# A minibinder against bacterial S23 ribosomal protein

Target, S23 ribosomal protein: MLENIHHNIAKGSWFEKDLCEQMGNVGSEVGRAVNWQKKGNAAQQEKALDRAFDLLDLTMSDSRWQKSARLKEICRVRELLADVFYGENQYHDSPAGLEKYFYQFALMARLSK

Starting minibinder: MSFENITPEERAEFIKEFLESSLLKGITPEEKEELISLNEQIEALDSSSSDEEKEKLAKALVALHIKIIAGIYEARKKAKQ

Folding the sequences together gives this model.
């Protein structure tokens, strides 16, 4: 699969997307990771999570979101995502619940077109 | 995006799951009502909705999510004390 080529092309257009679109695309990769986790396929789960973190890192580098509370929120969401899949998850957050956090961004992005 | 083909019934289930998630256990009743109200307004959007209304809702969604994430962190910080 040509994942890296697709991401390189998408990265060029990434900074033209609004926040709802960016966060919605992160949510799509989180949803893939949740599905692979349910199937017990750790390799595919990790690939989807790598893509999700890469997209979040691109969002965090987007100068439009560098103002105060917005950047802090994005950083915190990244921390939650890492904790749920790789950390202690001491608050017992479900991966599916975290996926649903991203859902509203995706819905808004789809409906605002 | 995996969300693109979700039926209205599935979308209602997604919001219910989010509202019931451990992430939102510390949410204030006011924030919960705001989230429900905002979701209803977004779900009511269609091709006849103005660009101004869509932009207003997108900004409100982003602002509410900032408040929600901050609230989660403050509640969890407090619980560690």
């Amino acid at each position: 699969m040509l994942e890296n080529i697709h991401h390189n092309i998408a990265k060029g257009s990434w900074f033209e997307k609004d926040l709802c679109e960016q966060m919605g695309n992160v949510g799509s990769e989180v949803g893939r990771a949740v599905n692979w986790q349910k199937k017990g396929n750790a390799a595919q789960q990790e690939k989807a999570l790598d893509r999700a973190f890469d997209l979040l890192d691109l969002t965090m580098s987007d100068s439009r979101w560098q103002k105060s509370a917005r950047l802090k929120e994005i950083c915190r969401v990244r921390e939650l995502l890492a904790d749920v899949f790789y950390g202690e998850n001491q608050y017992h957050d479900s991966p599916a619940g975290l996926e649903k956090y991203f859902y509203q961004f995706a819905l808004m992005a789809r409906l605002s077109k | 995006m995996s969300f693109e083909n979700i039926t209205p019934e599935e979308r209602a289930e997604f919001i219910k799951e989010f509202l019931e998630s451990s992430l939102l256990k510390g949410i204030t009743p006011e924030e919960k009502e705001e989230l429900i109200s905002l979701n209803e307004q977004i779900e009511a959007l269609d091709s006849s909705s103005s660009d101004e209304e869509k932009e207003k809702l997108a900004k409100a969604l982003v602002a509410l999510h900032i408040k929600i994430i901050a609230g989660i962190y403050e509640a969890r910080k407090k619980a560690k004390q």

Every verdict on binding came from rating a predicted interface, so structures and outcomes alike were computed, not measured.

## Round 1: F14Y+H65V

Binder Phe14, in helix 1, lay against target Lys100 and Tyr103, while binder His65, in helix 4, touched target Tyr101 and Phe105 and hydrogen-bonded to Gln104. What F14Y+H65V did, basically, was sharply reduce predicted binding, and the starting design remained the parent. The variant could not be placed reliably. Valine may have been too short to reach the aromatic rings, but neither substitution was tested alone.

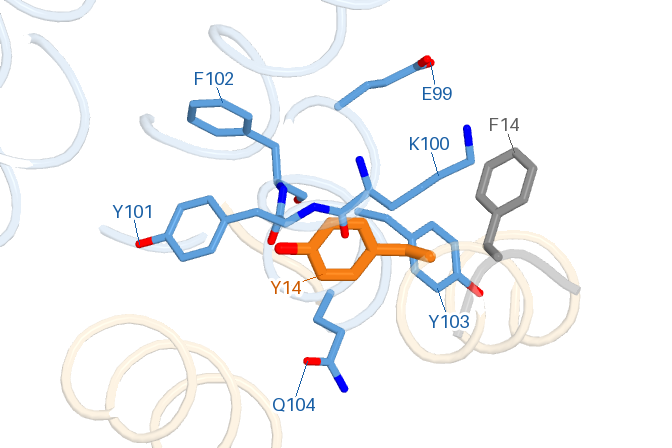
F14Y overlaid on the parent's pose near target Lys100 and Tyr103, with the old side chain gray, the new one orange and target residues blue. The close-ups each come from a single predicted structure, whose polar contacts are dashed; a bond that most other predictions lack is treated as absent in the text.

## Round 2: R11I

Binder Arg11 rested on target Tyr103 and Leu107, close to the like charge of Arg110. As a result of R11I, a great deal of predicted affinity was lost, and the parent stood. No dependable complex emerged. Any relief of charge repulsion was apparently outweighed by losing arginine's reach or polar tip.

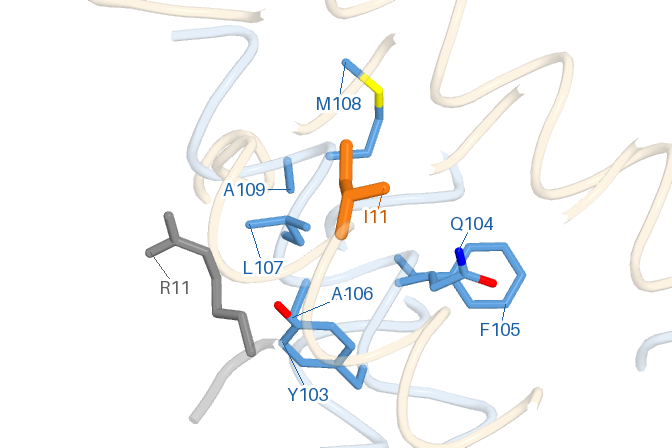
R11I overlaid on the parent's pose, beside target Tyr103 and Leu107.

## Round 3: I69Y

Binder Ile69, in helix 4, sat among target Glu73, Arg76, Val77 and Tyr101. My reading of the prediction was that I69Y weakened binding severely, and it was dropped. The binding geometry was uncertain, so I could only suspect that a rigid phenol ring was too bulky for this enclosed spot.

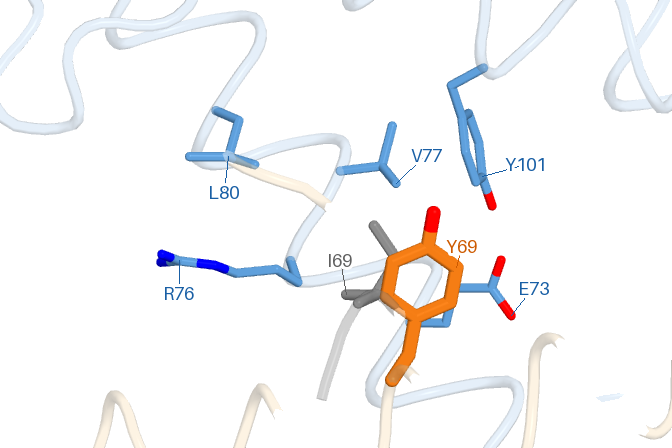
I69Y among target Glu73, Arg76, Val77 and Tyr101.

## Round 4: L45R+R76K

Two changes were made to the binder: L45R+R76K. Its loop residue Leu45 had touched target Leu111, and its Arg76 had packed against and hydrogen-bonded to target Tyr91 while forming a salt bridge with Asp93. The outcome for predicted binding was a steep decline, and neither was kept. With no trustworthy pose, I could not tell whether charging a hydrophobic contact or removing the guanidinium group mattered more.

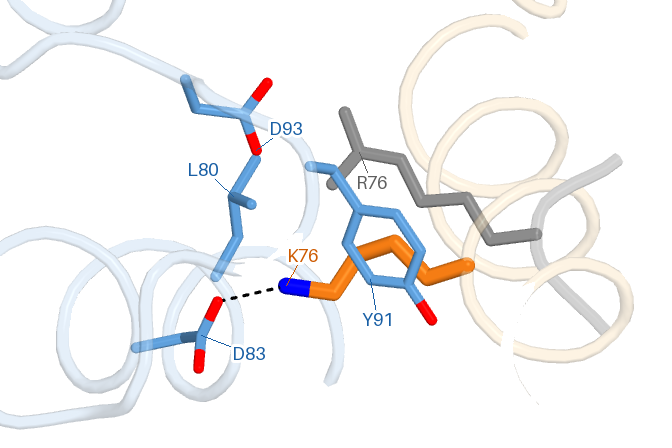
R76K with target Asp83, Tyr91 and Asp93.

## Round 5: L23H+V62D

Binder Leu23, in helix 2, nestled against target Leu80, Asp93 and Leu98, and binder Val62 met target Leu19. In essence, L23H+V62D cut predicted binding drastically, leaving the parent in place. The model found no convincing arrangement. Both substitutions put polar groups at largely hydrophobic contacts, where shedding water would probably be costly.

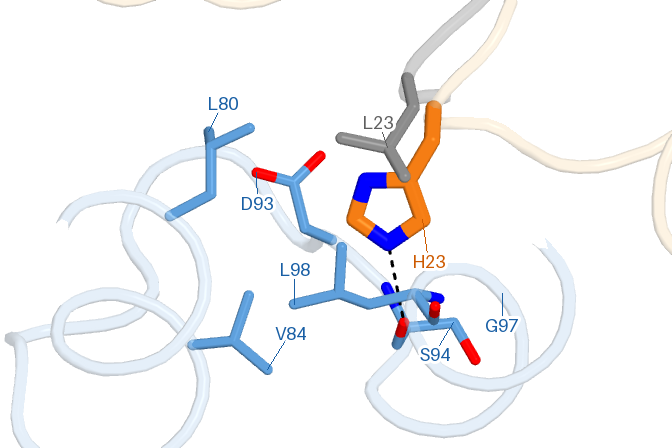
L23H near target Leu80, Asp93 and Leu98.

## Round 6: V62D

Here V62D came alone, replacing the binder's helix 4 valine that touched target Leu19. Predicted affinity fell as a result, though less than with the pair, and the parent was retained. The pose was again unreliable, but a carboxylate seemed a poor partner for leucine. The milder loss suggested that L23H had added damage of its own.

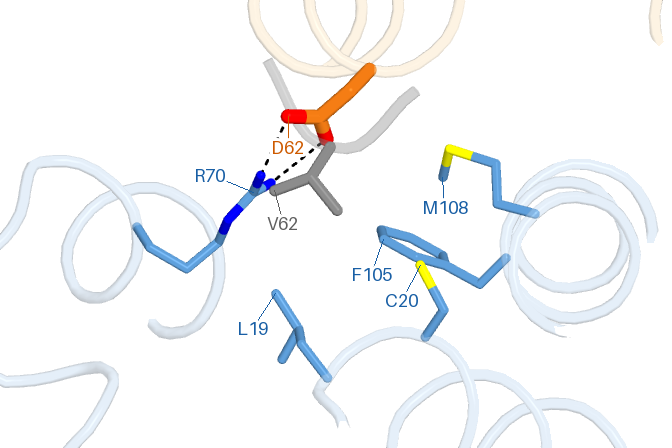
V62D beside target Leu19, Arg70 and Phe105.

## Round 7: I66F

Binder Ile66, in helix 4, contacted target Ala69, Arg70 and Glu73. Going by the prediction, I66F strengthened binding, and this variant became the parent.

The ring kept target Arg70 and Glu73, left Ala69, and reached Leu19 and Ile74. Nearby, binder His65 gained backbone-mediated hydrogen bonds with target Tyr101. The larger side chain plausibly covered more hydrophobic surface and settled the helix in this background.

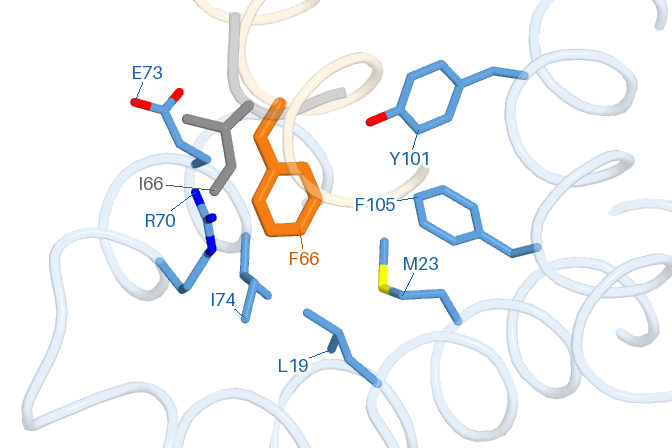
I66F among target Leu19, Arg70, Glu73 and Ile74.

## Round 8: E43F+K54W

The binder next received E43F+K54W, where its Glu43 had leaned on target Leu107 and its Lys54 on target Ser112. The outcome for modelled binding was a large decline, and the pair was discarded.

Binder Phe43 only grazed target Leu107, while Trp54 lay on target Met108 and Arg110. Binder Leu45 lost target Met108 and Leu111, suggesting that the added bulk had disturbed existing packing, though I could not single out either ring.

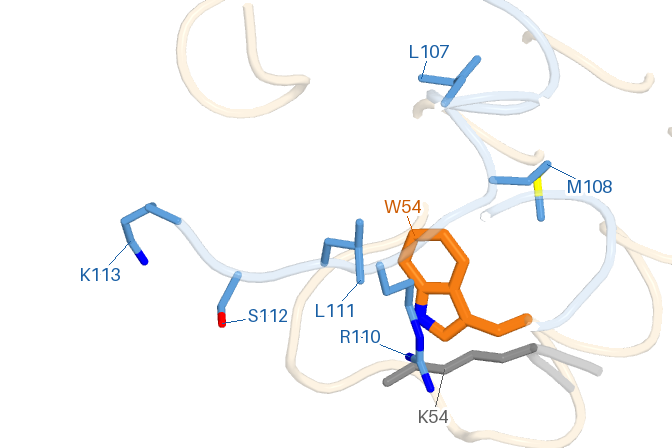
K54W near target Met108, Arg110 and Ser112.

## Round 9: I69Q

In this parent, binder Ile69 touched target Glu73, Arg76 and Val77. What I69Q did was greatly reduce computed binding, so isoleucine stayed.

The glutamine hydrogen-bonded to the backbone of target Glu73 and met Arg76, Val77 and Tyr101. However, binder His65 and Tyr73 each lost a hydrogen bond to the target backbone, and binder Phe66 lost target Ile74. The cost may have come through these neighbours, which would make it dependent on the surrounding sequence.

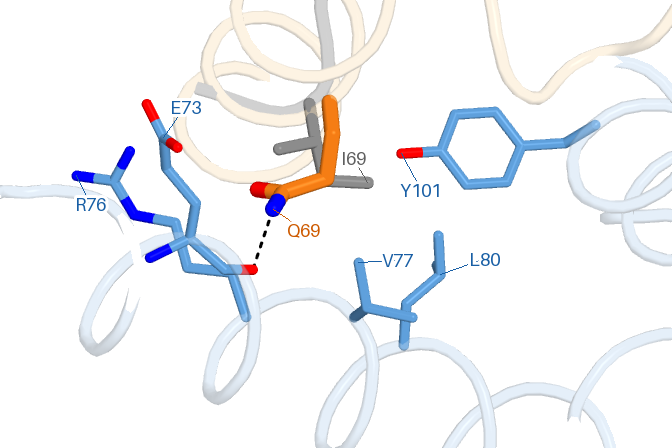
I69Q with target Glu73, Arg76, Val77 and Tyr101.

## Round 10: I15R

Binder Ile15, in helix 1, packed against target Tyr103 and Gln104. As a result of I15R, much predicted affinity was gained, and the substitution joined I66F in the parent.

Arg15 itself made no persistent target contact. Instead, binder Arg11 gained a hydrogen bond to target Tyr103 and packing on Leu107, and binder Phe3 reached target Ser28, although some contacts elsewhere disappeared. Removing the branched isoleucine may have let helix 1 seat better, but the contacts did not fully explain so large a gain.

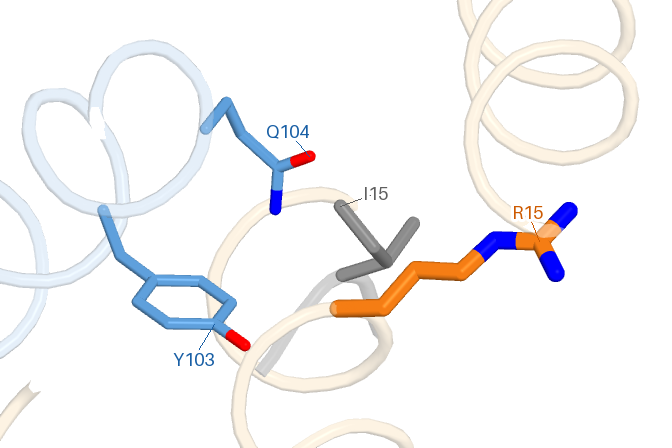
I15R beside target Tyr103 and Gln104.

## Round 11: R11N

Binder Arg11 now hydrogen-bonded to target Tyr103 and lay across both that ring and Leu107. My reading was that R11N weakened predicted binding, and the parent was unchanged. Asparagine preserved both interactions with target Tyr103 but fell short of Leu107, and contacts near both ends of the binder vanished. Side-chain length seemed useful, at least in this parent.

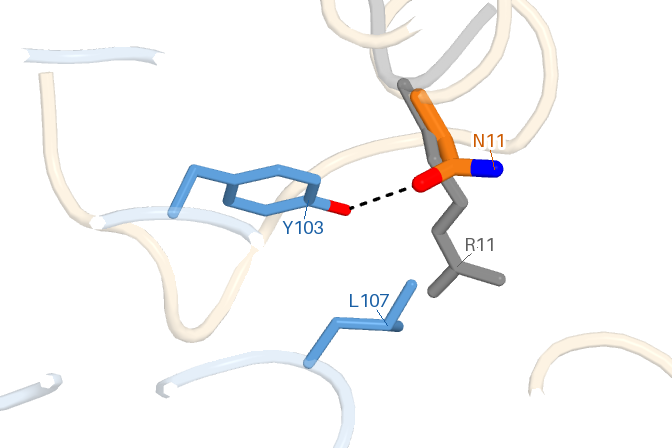
R11N with target Tyr103 and Leu107.

## Round 12: H65M+A75L

Two changes were made to helix 4: H65M+A75L. Binder His65 had touched target Tyr101, Gln104 and Phe105, with hydrogen bonds to Tyr101, whereas binder Ala75 had no regular partner. The outcome for predicted binding was an improvement, and both were carried forward.

Met65 kept the same three target neighbours and the hydrogen bond from its own backbone to Tyr101. The backbone of Leu75 bonded to target Tyr91. Flexible, nonpolar methionine may have suited the aromatic surroundings, but the credit belonged to the pair.

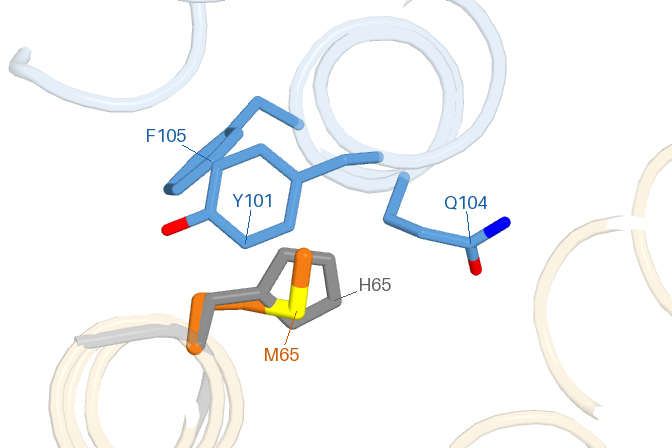
H65M among target Tyr101, Gln104 and Phe105.

## Round 13: F66I

F66I restored the starting residue where binder Phe66 contacted target Leu19, Arg70, Glu73 and Val77. Basically, it left predicted binding about as it was, and the parent kept phenylalanine.

Isoleucine held only target Arg70 and Glu73, but binder Asn39, Ile42 and Val62 picked up contacts elsewhere, perhaps compensating. The ring's advantage in round 7 apparently depended on the rest of the binder.

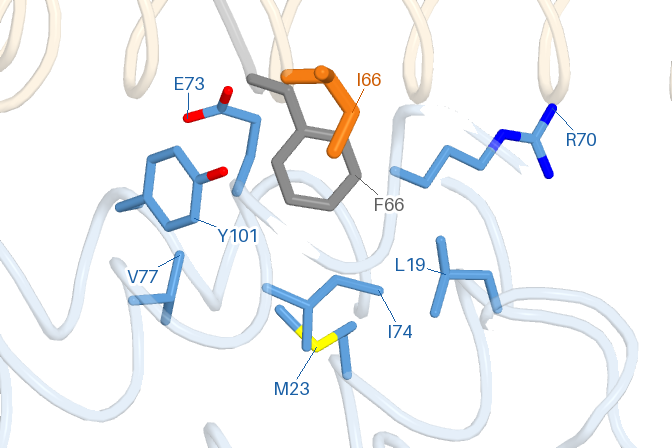
F66I near target Leu19, Arg70, Glu73 and Val77.

## Round 14: S22R

Binder Ser22, in helix 2, hydrogen-bonded to target Asp93. With S22R, predicted affinity was neither appreciably gained nor lost, and serine stayed. The arginine lay against target His92 and formed no salt bridge with Asp93, so one modest contact with this target loop seemed to have replaced another.

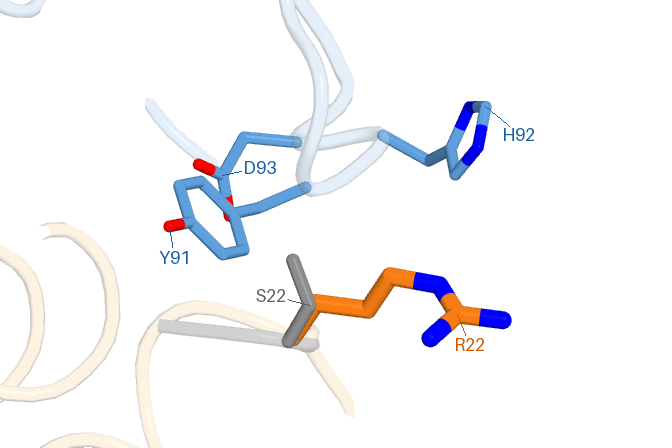
S22R beside target Tyr91, His92 and Asp93.

## Round 15: K54V

Binder Lys54 touched target Ser112 and hydrogen-bonded to its backbone. As I read the prediction, K54V left binding essentially unchanged, and it was not adopted. Valine kept the packing without the hydrogen bond, which suggested that this bond, near the end of the target chain, contributed little.

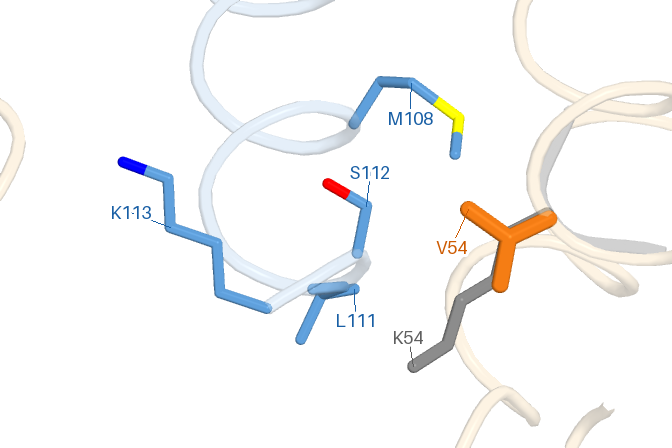
K54V with target Met108, Leu111 and Ser112.

## Round 16: E4S+R15M

The binder was altered by E4S+R15M, at positions where its Glu4 only brushed target Arg110 and its Arg15 only brushed target Gln104. The outcome for computed binding was no real change, and the parent stood.

Both replacements made similarly faint contact, while binder Arg11 lost its hydrogen bond to target Tyr103. I inferred that the gain in round 10 owed more to removing isoleucine than to adding a positive charge.

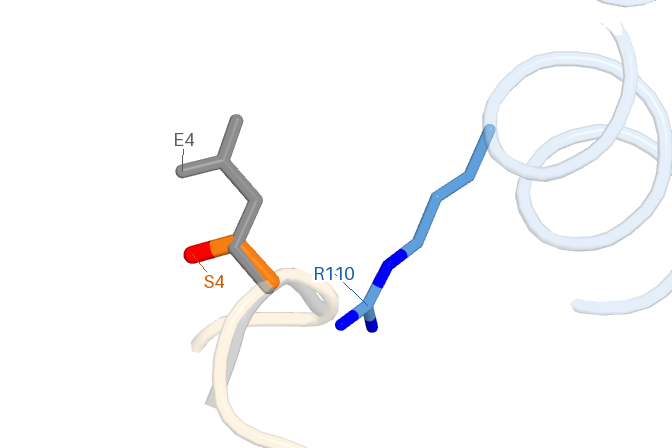
E4S beside target Arg110.

## Round 17: R11L+L57S

Binder Arg11 still lay on target Tyr103 and Leu107, hydrogen-bonding to the former, and binder Leu57 rested on target Met108. What R11L+L57S did was reduce predicted binding, so neither was kept.

Both new residues retained their packing partners, but the hydrogen bond went, as did binder Leu45's contact with target Leu111 and binder Phe3's with target Ser28. Either the missing polar tip or serine's thinner cover of target Met108 could have been responsible.

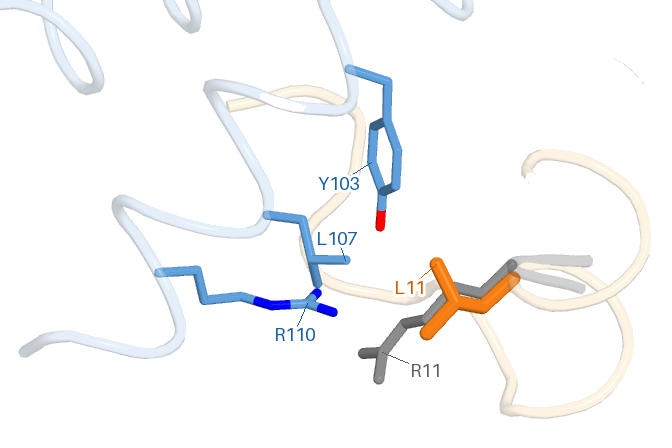
R11L near target Tyr103, Leu107 and Arg110.

## Round 18: R11N+I69Q

This pair replaced binder Arg11, on target Tyr103 and Leu107, and binder Ile69, on target Arg76, Val77 and Tyr101. As a result of R11N+I69Q, predicted affinity was neither clearly gained nor lost, and the parent remained.

Asn11 hydrogen-bonded to target Tyr103, Gln69 bonded to the backbone of target Glu73, and binder Ser22 gained contacts with target Tyr91 and Asp93. Each substitution had been harmful alone in an earlier parent. The arrival of H65M+A75L may have made the interface more forgiving, but the contacts did not settle the matter.

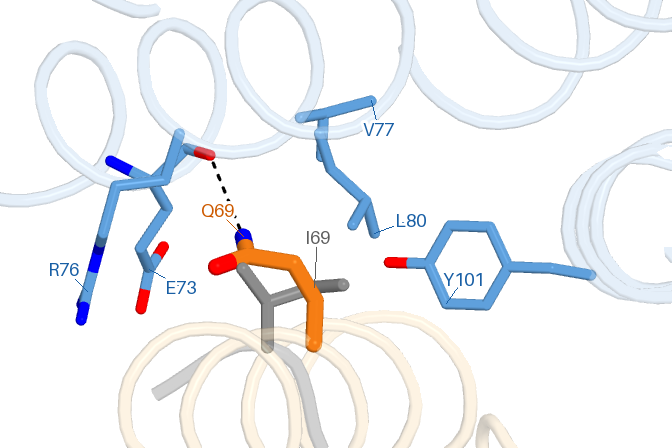
I69Q among target Glu73, Arg76, Val77 and Tyr101.

## What this target wants from a binder

The best design carried I15R+H65M+I66F+A75L and was predicted to bind far better than the start, with a confidently modelled interface.

Final sequence: MSFENITPEERAEFRKEFLESSLLKGITPEEKEELISLNEQIEALDSSSSDEEKEKLAKALVALMFKIIAGIYELRKKAKQ

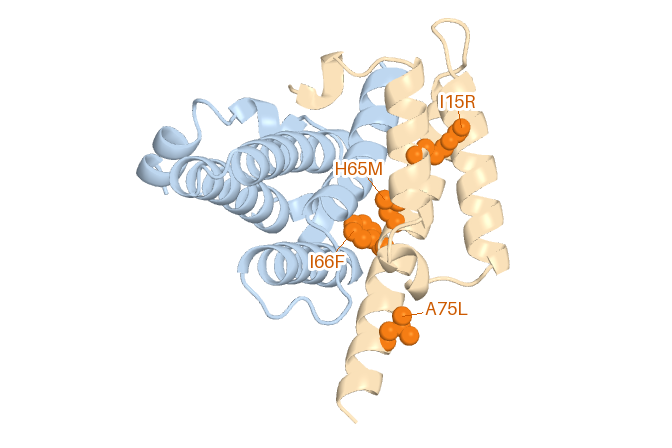
The whole final complex, with the target pale blue, the binder pale orange and side chains that differ from the start as orange spheres.

The predictions favored a mostly nonpolar face on binder helix 4: valine at 62 against target Leu19, methionine at 65 against target Tyr101 and Phe105 (tested only together with leucine at 75), and isoleucine at 69 against target Val77. Phenylalanine at 66 was at least as good as isoleucine. Binder Leu23, Leu45, Leu57 and Arg76 supplied flanking contacts that seemed worth preserving, although each was changed only in a pair.

On helix 1, they favored a long, polar-tipped arginine at 11 across target Tyr103 and Leu107, and a flexible residue such as arginine or methionine in place of isoleucine at 15. Binder positions 4, 22 and 54 tolerated serine, arginine and valine, respectively.

The predictions argued against aspartate at 62, tyrosine at 69, isoleucine at 11 and paired aromatics at 43 and 54. Asparagine at 11 and glutamine at 69 were tolerated only together in the final background, so arginine and isoleucine remained the safer choices.